# Antibody Fv variants against translation initiation factor IF-1

The target is bacterial translation initiation factor IF-1: MAKKDGAIEVEGRVIEPLPNAMFRIELENGHKVLAHISGKMRQHYIRILPEDRVVVELSPYDLSRGRIVYRYK

The starting Fv, numbered sequentially along its heavy (H:) and light (L:) chains: VH: EVQLVQSGAEVKKPGSSVKVSCKASGGTFRDDFISWVRQAPGQGLEWMGVIYPFFDKTNYAQKFQGRVTITADESTSTAYMELSSLRSEDTAVYYCARRTDKGLLFDSWGQGTLVTVSS VL: NFMLTQPHSVSESPGKTVTISCTRSSGSIDPRNLQWYQQRPGSAPTTVIYEGSKRPSGVPDRFSGSIDSSSNSASLTISGLKTEDEADYYCQSFDKSTLYFVFGGGTKLTVL

Predicted structure:
Amino acid sequence: MAKKDGAIEVEGRVIEPLPNAMFRIELENGHKVLAHISGKMRQHYIRILPEDRVVVELSPYDLSRGRIVYRYK
Amino acid sequence: EVQLVQSGAEVKKPGSSVKVSCKASGGTFRDDFISWVRQAPGQGLEWMGVIYPFFDKTNYAQKFQGRVTITADESTSTAYMELSSLRSEDTAVYYCARRTDKGLLFDSWGQGTLVTVSS
Amino acid sequence: NFMLTQPHSVSESPGKTVTISCTRSSGSIDPRNLQWYQQRPGSAPTTVIYEGSKRPSGVPDRFSGSIDSSSNSASLTISGLKTEDEADYYCQSFDKSTLYFVFGGGTKLTVL
């Protein structure tokens, strides 16, 4: 899938849910980012659980934060 | 305040490689995303590529793809840029420049490293 | 992808005002994605404007930046010109489609 305009996409593992539909995601190198579920995934009732493998689209303006745009099965 | 200190000037022959270092101090290196920008004599600034150590990612300008390698060593807070297959038109001052995870500004620059490629 | 075009040189007398333009070739210019750097001879660039119009601490308020969406350009304006303002000036943006950083060609400001 083509990258969204201005986005950096990273793969990671969901560590834990946080308040307000946020999640702590651990990247393969051990670094952590905070992400919310995308509106599209919320509309399709995609549930995010600890240990899920996800793709996070990072904000170009704040690379410590992003949104979950894909969940692997 | 973050400071970037680069390695000294180099004279290289065509066909060889150069590796320039950029040591960051005064901050947290994980939050420092280092770009390399070069400037040929009398010319403008040319972006070469970036490393995002936090994400273990690099991105290179198409012109340098296949010739440039940018790496980082968190234990020494040092980024490196290696340019191979040097030509005379690679003669330039090479700068490292940092952005943090917020914004698109290069808010700190190294002093520059002159690389002269001559036979 | 896009280019940022600047005039090659501009000149003006001390005490006067100069404006340096930076025109984006395709896609809309975005104030959050536009920076200006000053480079004196023999020195690394330093920031004078970021995010279109913001000044870092220590940059005098006689430096200002603006965006003109109708011409798809940014402007760096320097009022009350001083001889120490003689330098090269570069605009810079990020290209979201390539994930590259893009510099304008640079403008040599002469204060005579």
């Amino acid at each position: 899938m083509a990258k969204k305009d201005g986005a950096i996409e990273v793969e990671g593992r969901v560590i834990e849910p946080l308040p307000n539909a946020m999640f702590r995601i651990e990247l393969e190198n051990g670094h952590k980012v905070l992400a919310h579920i995308s509106g599209k995934m919320r509309q399709h009732y995609i549930r995010i659980l600890p240990e899920d493998r996800v793709v996070v689209e990072l904000s170009p303006y704040d690379l410590s934060r992003g949104r979950i745009v894909y969940r692997y099965k | 305040e973050v400071q970037l200190v680069q390695s000294g000037a180099e004279v290289k022959k065509p066909g060889s490689s150069v590796k320039v270092s950029c040591k960051a101090s005064g901050g947290t290196f994980r939050d420092d995303f280092i770009s390399w920008v070069r400037q040929a004599p009398g010319q403008g600034l040319e972006w070469m590529g970036v490393i995002y150590p936090f994400f273990d990612k690099t991105n290179y300008a198409q012109k340098f793809q296949g010739r440039v390698t940018i790496t980082a060593d968190e234990s020494t807070s040092t980024a490196y840029m290696e340019l191979s297959s040097l030509r005379s038109e690679d003669t330039a001052v090479y700068y490292c420049a940092r952005r943090t995870d917020k914004g698109l500004l290069f808010d700190s620059w190294g002093q520059g490293t002159l690389v002269t490629v001559s036979s | 992808n896009f280019m940022l075009t600047q005039p090659h040189s501009v000149s003006e007398s001390p005490g006067k005002t100069v404006t340096i333009s930076c025109t984006r070739s395709s896609g809309s210019i975005d104030p959050r994605n536009l920076q200006w750097y000053q480079q004196r001879p023999g020195s690394a660039p330093t920031t004078v404007i970021y995010e279109g119009s913001k000044r870092p601490s220590g940059v005098p308020d006689r430096f200002s930046g603006s965006i003109d969406s109708s011409s798809n350009s940014a402007s760096l304006t320097i009022s009350g010109l001083k001889t120490e303002d003689e330098a090269d000036y570069y605009c810079q943006s990020f290209d979201k489609s390539t994930l590259y950083f893009v510099f304008g060609g640079g403008t040599k400001l002469t204060v005579l």

All structures and effects on binding here are computed estimates, and none has been measured.

## CDR-H2, CDR-L3 and their neighbours

In the H:F55Y and H:R99Q double mutant, predicted recognition of the target is poorer. In the parent, the best design so far, H:F55 rests against target V10, L58 and L63, while H:R99 hydrogen-bonds to the target's P60 backbone and touches L63 (target residues carry no prefix). The mutant has no reliable pose, and neither mutation can be blamed alone.

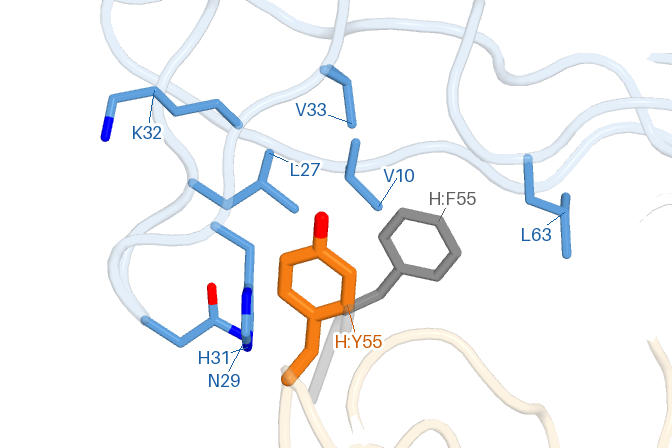
H:F55Y laid onto the parent's pose, with the old side chain gray, the new one orange and target residues including V10, H31 and L63 blue. Only one of the repeated predictions is pictured each time, with dashes for its possible hydrogen bonds; the text goes by what most predictions agree on, which may be fewer bonds.

For H:D56S with L:K96Q, predicted binding is steady. H:56 makes no lasting target contact either way. L:K96 only grazes Y61, and the glutamine hydrogen-bonds to it without evident benefit. The starting design remains the parent.

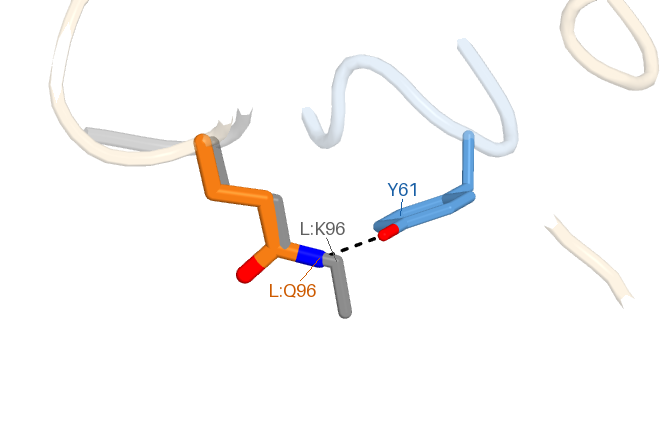
L:K96Q beside target Y61, with the parent laid onto the new pose.

According to the prediction, the mutant with H:Y52I and L:S97R binds worse than the parent. H:Y52 lies against I8 and L63, whereas L:S97 has no regular partner. Losing the aromatic ring is the likelier cause, though the mutations are not separated and the mutant's placement is uncertain.

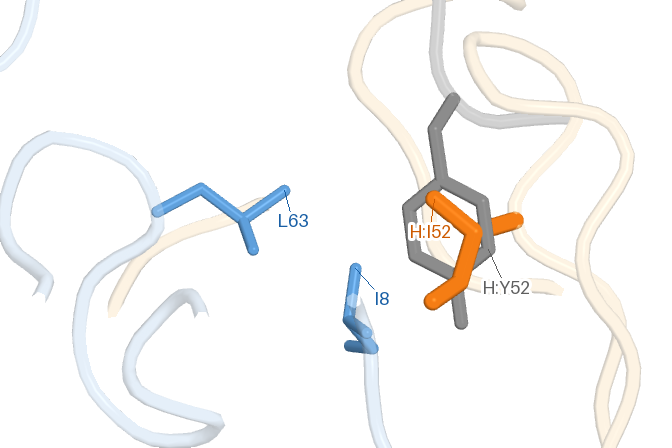
H:Y52I with target I8 and L63.

If L:L99H were made, binding would be expected to improve greatly. Histidine sits against G6 and A7 just as leucine does, but H:K57 now also touches G6 and hydrogen-bonds to the A7 backbone. A flat, polar ring may suit this loop, whose small residues leave its backbone accessible. This mutant becomes the parent.

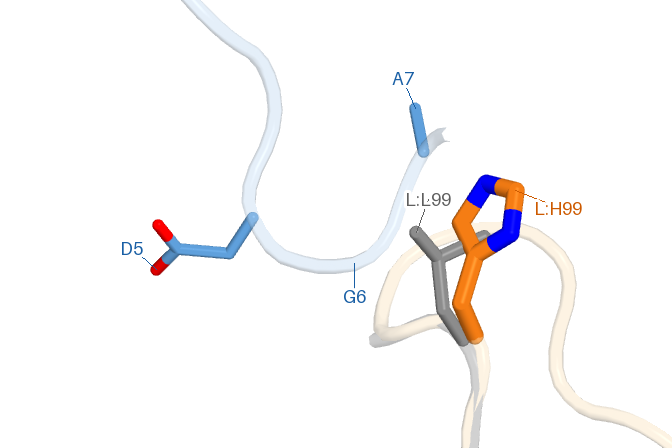
L:L99H with target D5, G6 and A7, the earlier binder laid onto the new pose.

Computationally, the binder carrying H:Y52M and L:N33I binds very unfavorably compared with the parent. The mutations replace both the ring against I8 and L63 and a polar side chain against Y61. No dependable pose emerges, and either change could be responsible.

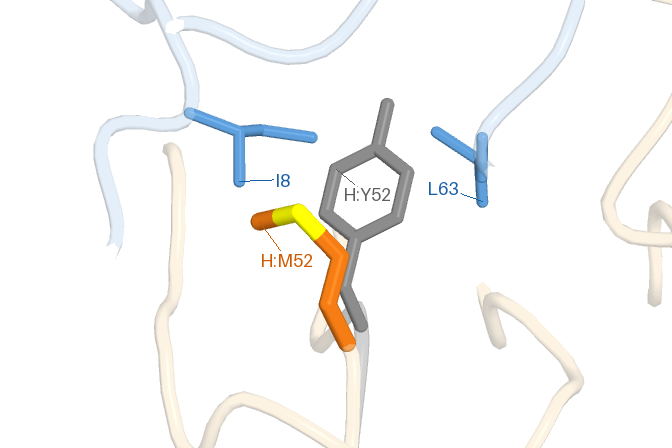
H:Y52M with target I8 and L63.

## The P60 to S64 loop and the adjoining strands

I'd call H:K102Y a heavy loser for predicted binding. The lysine in CDR-H3 forms a salt bridge with D62 and a hydrogen bond to S64. Tyrosine cannot supply the positive charge, which may be why the mutant finds no convincing pose.

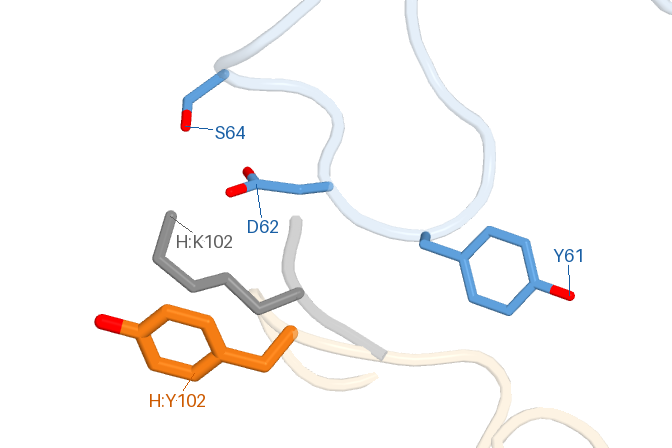
H:K102Y laid onto the parent's pose, near target Y61, D62 and S64.

In the H:F55L mutant, modelled recognition is poorer. Phenylalanine reaches I8, V10, L58 and L63, while leucine keeps only I8 and L58. L:H99 gains a hydrogen bond to the G6 backbone, but H:K57 leaves G6 and A7, and H:F54 stops leaning on N29. Leucine probably underfills this hydrophobic patch.

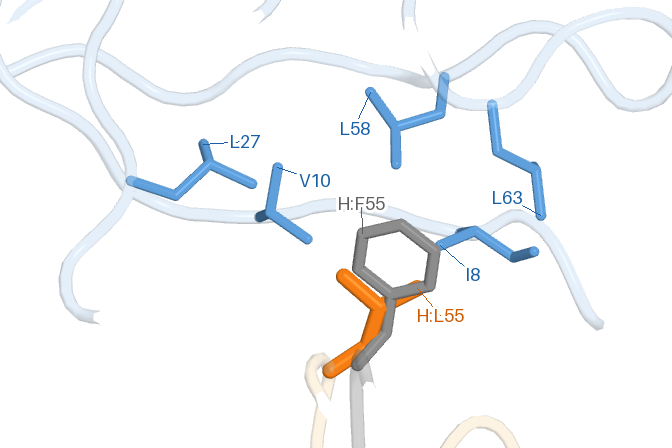
H:F55L among target I8, V10, L27, L58 and L63.

For H:L104I with L:H99N, predicted binding is lower. Isoleucine still meets Y61. Asparagine keeps G6 and hydrogen-bonds to the D5 backbone, but gives up A7, and H:K57 loses G6 and A7. The contacts point toward the light-chain mutation, although the pair does not isolate it.

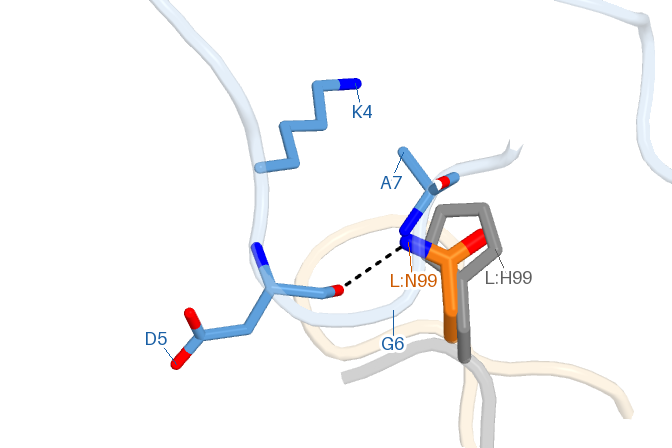
L:H99N beside target K4, D5, G6 and A7.

According to the prediction, H:F33V binds much like the parent. The CDR-H1 ring rests on L63, which valine hardly reaches. H:D101 takes up contact with L63 as H:R99 gives it up, and H:K57 slips off G6. The ring appears dispensable, but the mutation is not kept.

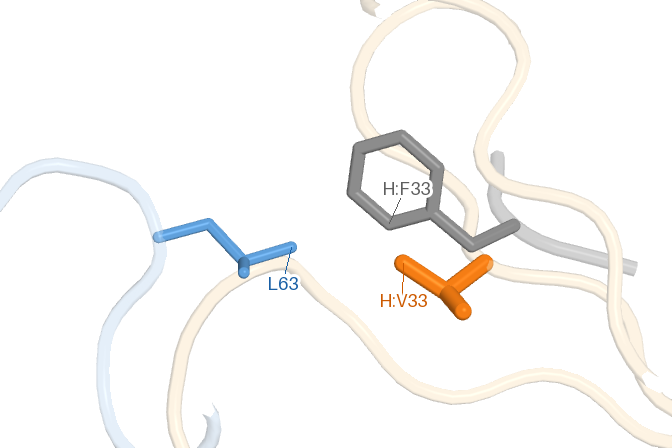
H:F33V next to target L63.

If L:D30W were made, binding would be expected to suffer. The CDR-L1 aspartate hydrogen-bonds to Y61, whereas tryptophan finds no lasting contact, and H:K57 disengages from G6 and A7. The added bulk seems to offer nothing in exchange for the polar contact.

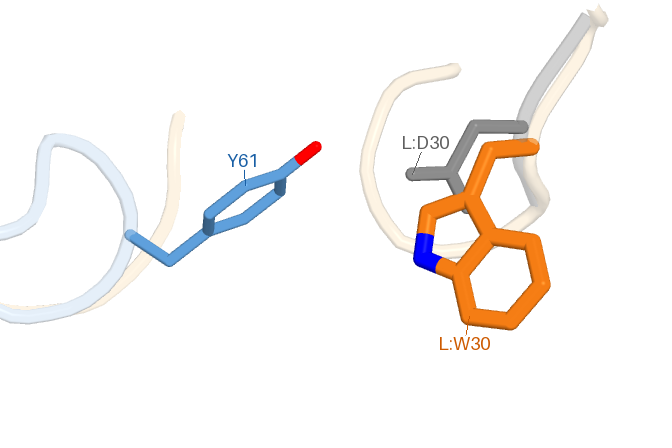
L:D30W next to target Y61.

Computationally, the binder carrying H:G103D binds unfavorably compared with the parent. Glycine makes a backbone-to-backbone hydrogen bond with Y61, while aspartate only brushes that residue. Packing against L63 also passes from H:R99 to H:D101. Glycine may allow a turn in CDR-H3 that a side chain hinders.

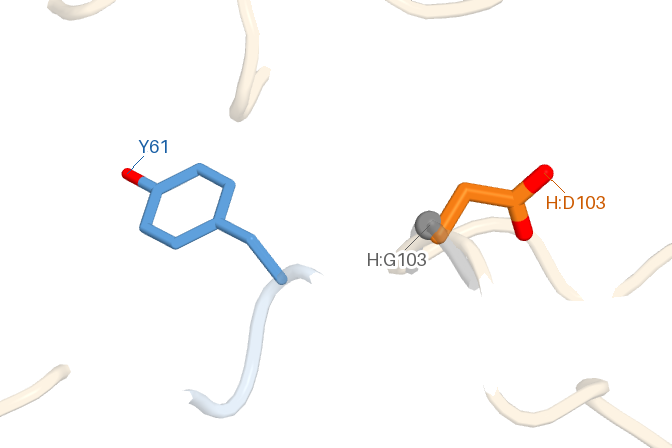
H:G103D beside target Y61.

I'd call H:L104G a loser for predicted binding, by a wide margin. Leucine lies against Y61, and with glycine the complex cannot be placed with confidence. Removing the side chain probably takes away nonpolar support for the tyrosine and may also loosen CDR-H3.

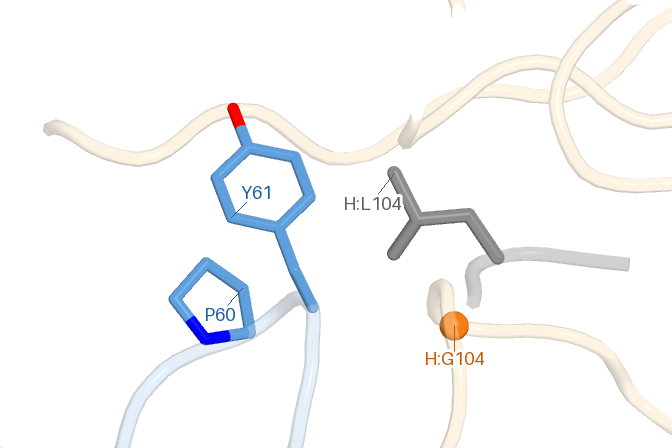
H:L104G with target P60 and Y61.

In the H:F55W mutant, predicted recognition is poorer. Tryptophan keeps I8, L58 and L63 and trades V10 for L27. Elsewhere, H:K57 loses G6 and A7, and H:R99 loses L63. Since leucine also fares worse, the patch seems to favor a ring of about phenylalanine's size.

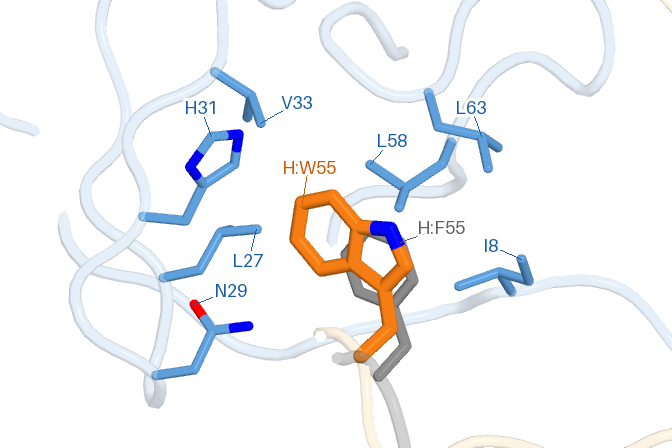
H:F55W among target residues including I8, L27, L58 and L63.

For H:R99S, computed binding is far lower, and no trustworthy pose results. Serine is presumably too short to replace arginine's hydrogen bond to the P60 backbone or its contact with L63. This makes H:R99Q a plausible cause of the first mutant's loss, without proving it.

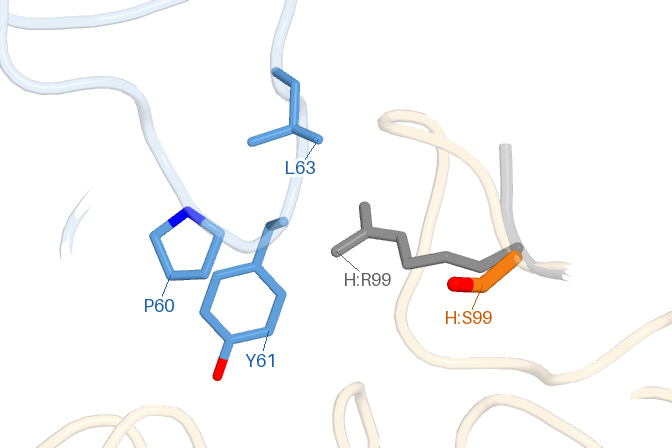
H:R99S laid onto the parent's pose, near target P60, Y61 and L63.

According to the prediction, H:Y52E binds far worse than the parent. Its pose is unresolved, but a carboxylate would be a poor substitute for a ring against nonpolar I8 and L63. The mutants containing isoleucine or methionine here also lose, which is consistent with a need for an aromatic side chain.

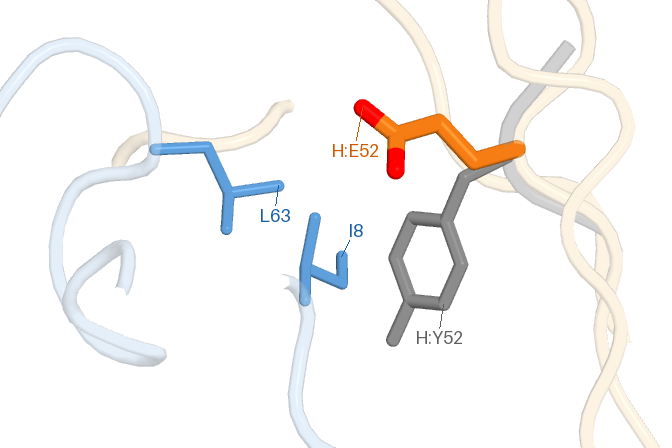
H:Y52E laid onto the parent's pose, near target I8 and L63.

## Around target H31 and Y61

If H:D101E were made, predicted binding would be essentially untouched. Glutamate keeps the backbone hydrogen bond with L63, avoids aspartate's close approach to the like-charged D62 and hydrogen-bonds to target H31. H:K102 loses its bond to S64, perhaps cancelling these gains. The parent is retained.

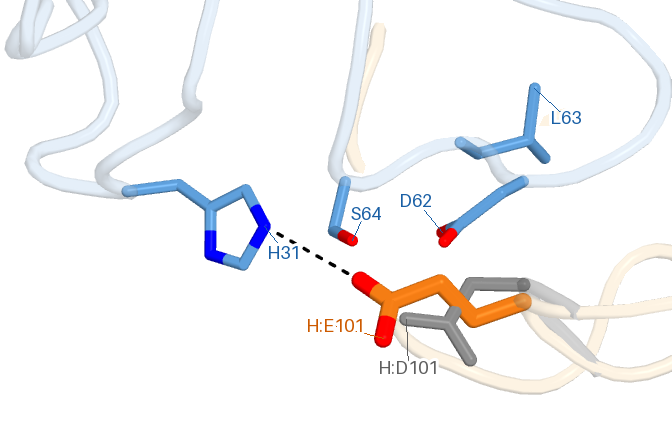
H:D101E with target H31, D62, L63 and S64.

Computationally, the binder carrying H:F54I binds favorably compared with the parent. Isoleucine keeps the backbone hydrogen bond to N29 and the contact with target H31, but no longer lies against N29. H:F55 now reaches target H31, H:D101 meets L63, and H:K57 exchanges G6 and A7 for a hydrogen bond to the E9 backbone. The smaller side chain may let CDR-H2 settle better against the strands. This mutant becomes the parent.

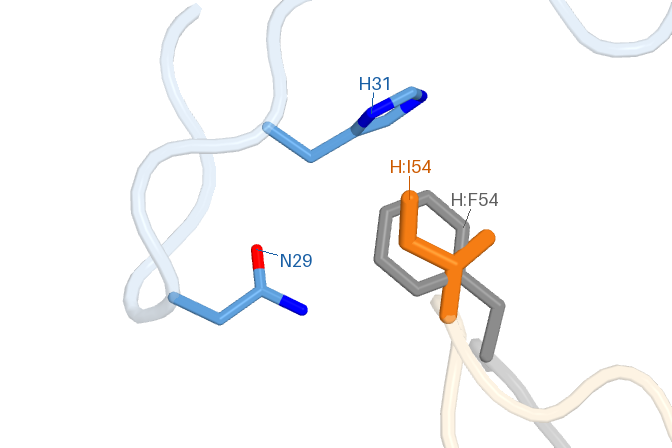
H:F54I with target N29 and H31.

I'd call H:F55Y with L:N33E a winner for predicted binding. Tyrosine retains phenylalanine's contacts with target I8, V10, L27, H31, L58 and L63, and adds hydrogen bonds to target H31 and the L63 backbone. Where L:N33 only skims Y61, glutamate lies against it and hydrogen-bonds to it, while L:D30 loses its own bond there. L:H99 also gains contact with P60 and a bond to the G6 backbone. Both mutations may contribute, and both are kept. The earlier loss with H:F55Y came on a different parent and alongside H:R99Q, so a double mutant can be a poor guide to either of its mutations.

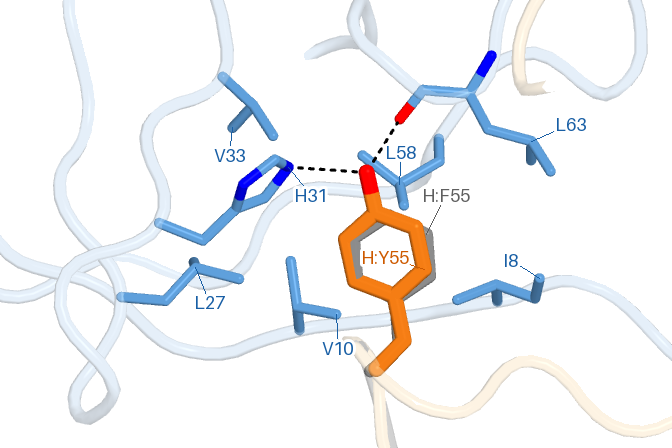
H:F55Y among target I8, V10, L27, H31, V33, L58 and L63.

## The whole interface

The best design carries L:L99H, H:F54I, H:F55Y and L:N33E. Its interface is confidently modelled, and it is predicted to bind far better than the start.

Its sequence: VH: EVQLVQSGAEVKKPGSSVKVSCKASGGTFRDDFISWVRQAPGQGLEWMGVIYPIYDKTNYAQKFQGRVTITADESTSTAYMELSSLRSEDTAVYYCARRTDKGLLFDSWGQGTLVTVSS VL: NFMLTQPHSVSESPGKTVTISCTRSSGSIDPRELQWYQQRPGSAPTTVIYEGSKRPSGVPDRFSGSIDSSSNSASLTISGLKTEDEADYYCQSFDKSTHYFVFGGGTKLTVL

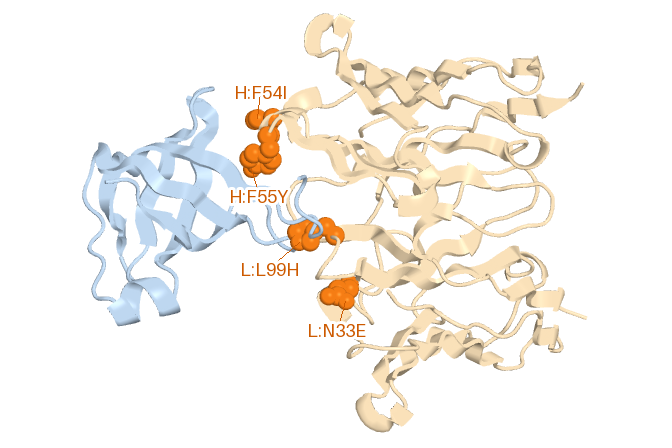
The final complex, with the target pale blue, the binder pale orange and side chains that differ from the start as orange spheres.

The predictions favor a binder that covers the hydrophobic patch around I8, V10, L58 and L63 with tyrosine at H:52 and a single aromatic ring at H:55, where tyrosine does best in the company of L:E33. Beside them, H:54 favors isoleucine over phenylalanine. At the G6 and A7 loop, L:99 favors histidine.

On the target's P60 to S64 loop, they favor a long hydrogen-bond donor at H:99, a positive charge at H:102 facing D62, and glycine at H:103. Y61 appears to want nonpolar support from H:104 and a hydrogen-bond partner at L:30 or L:33.

They disfavor a negative charge at H:52, leucine or tryptophan at H:55, tryptophan at L:30, and cutting back the side chains at H:99 or H:104. Positions H:33, H:56, H:101 and L:96 tolerate the mutations tried, and a new hydrogen bond alone does not ensure better predicted binding.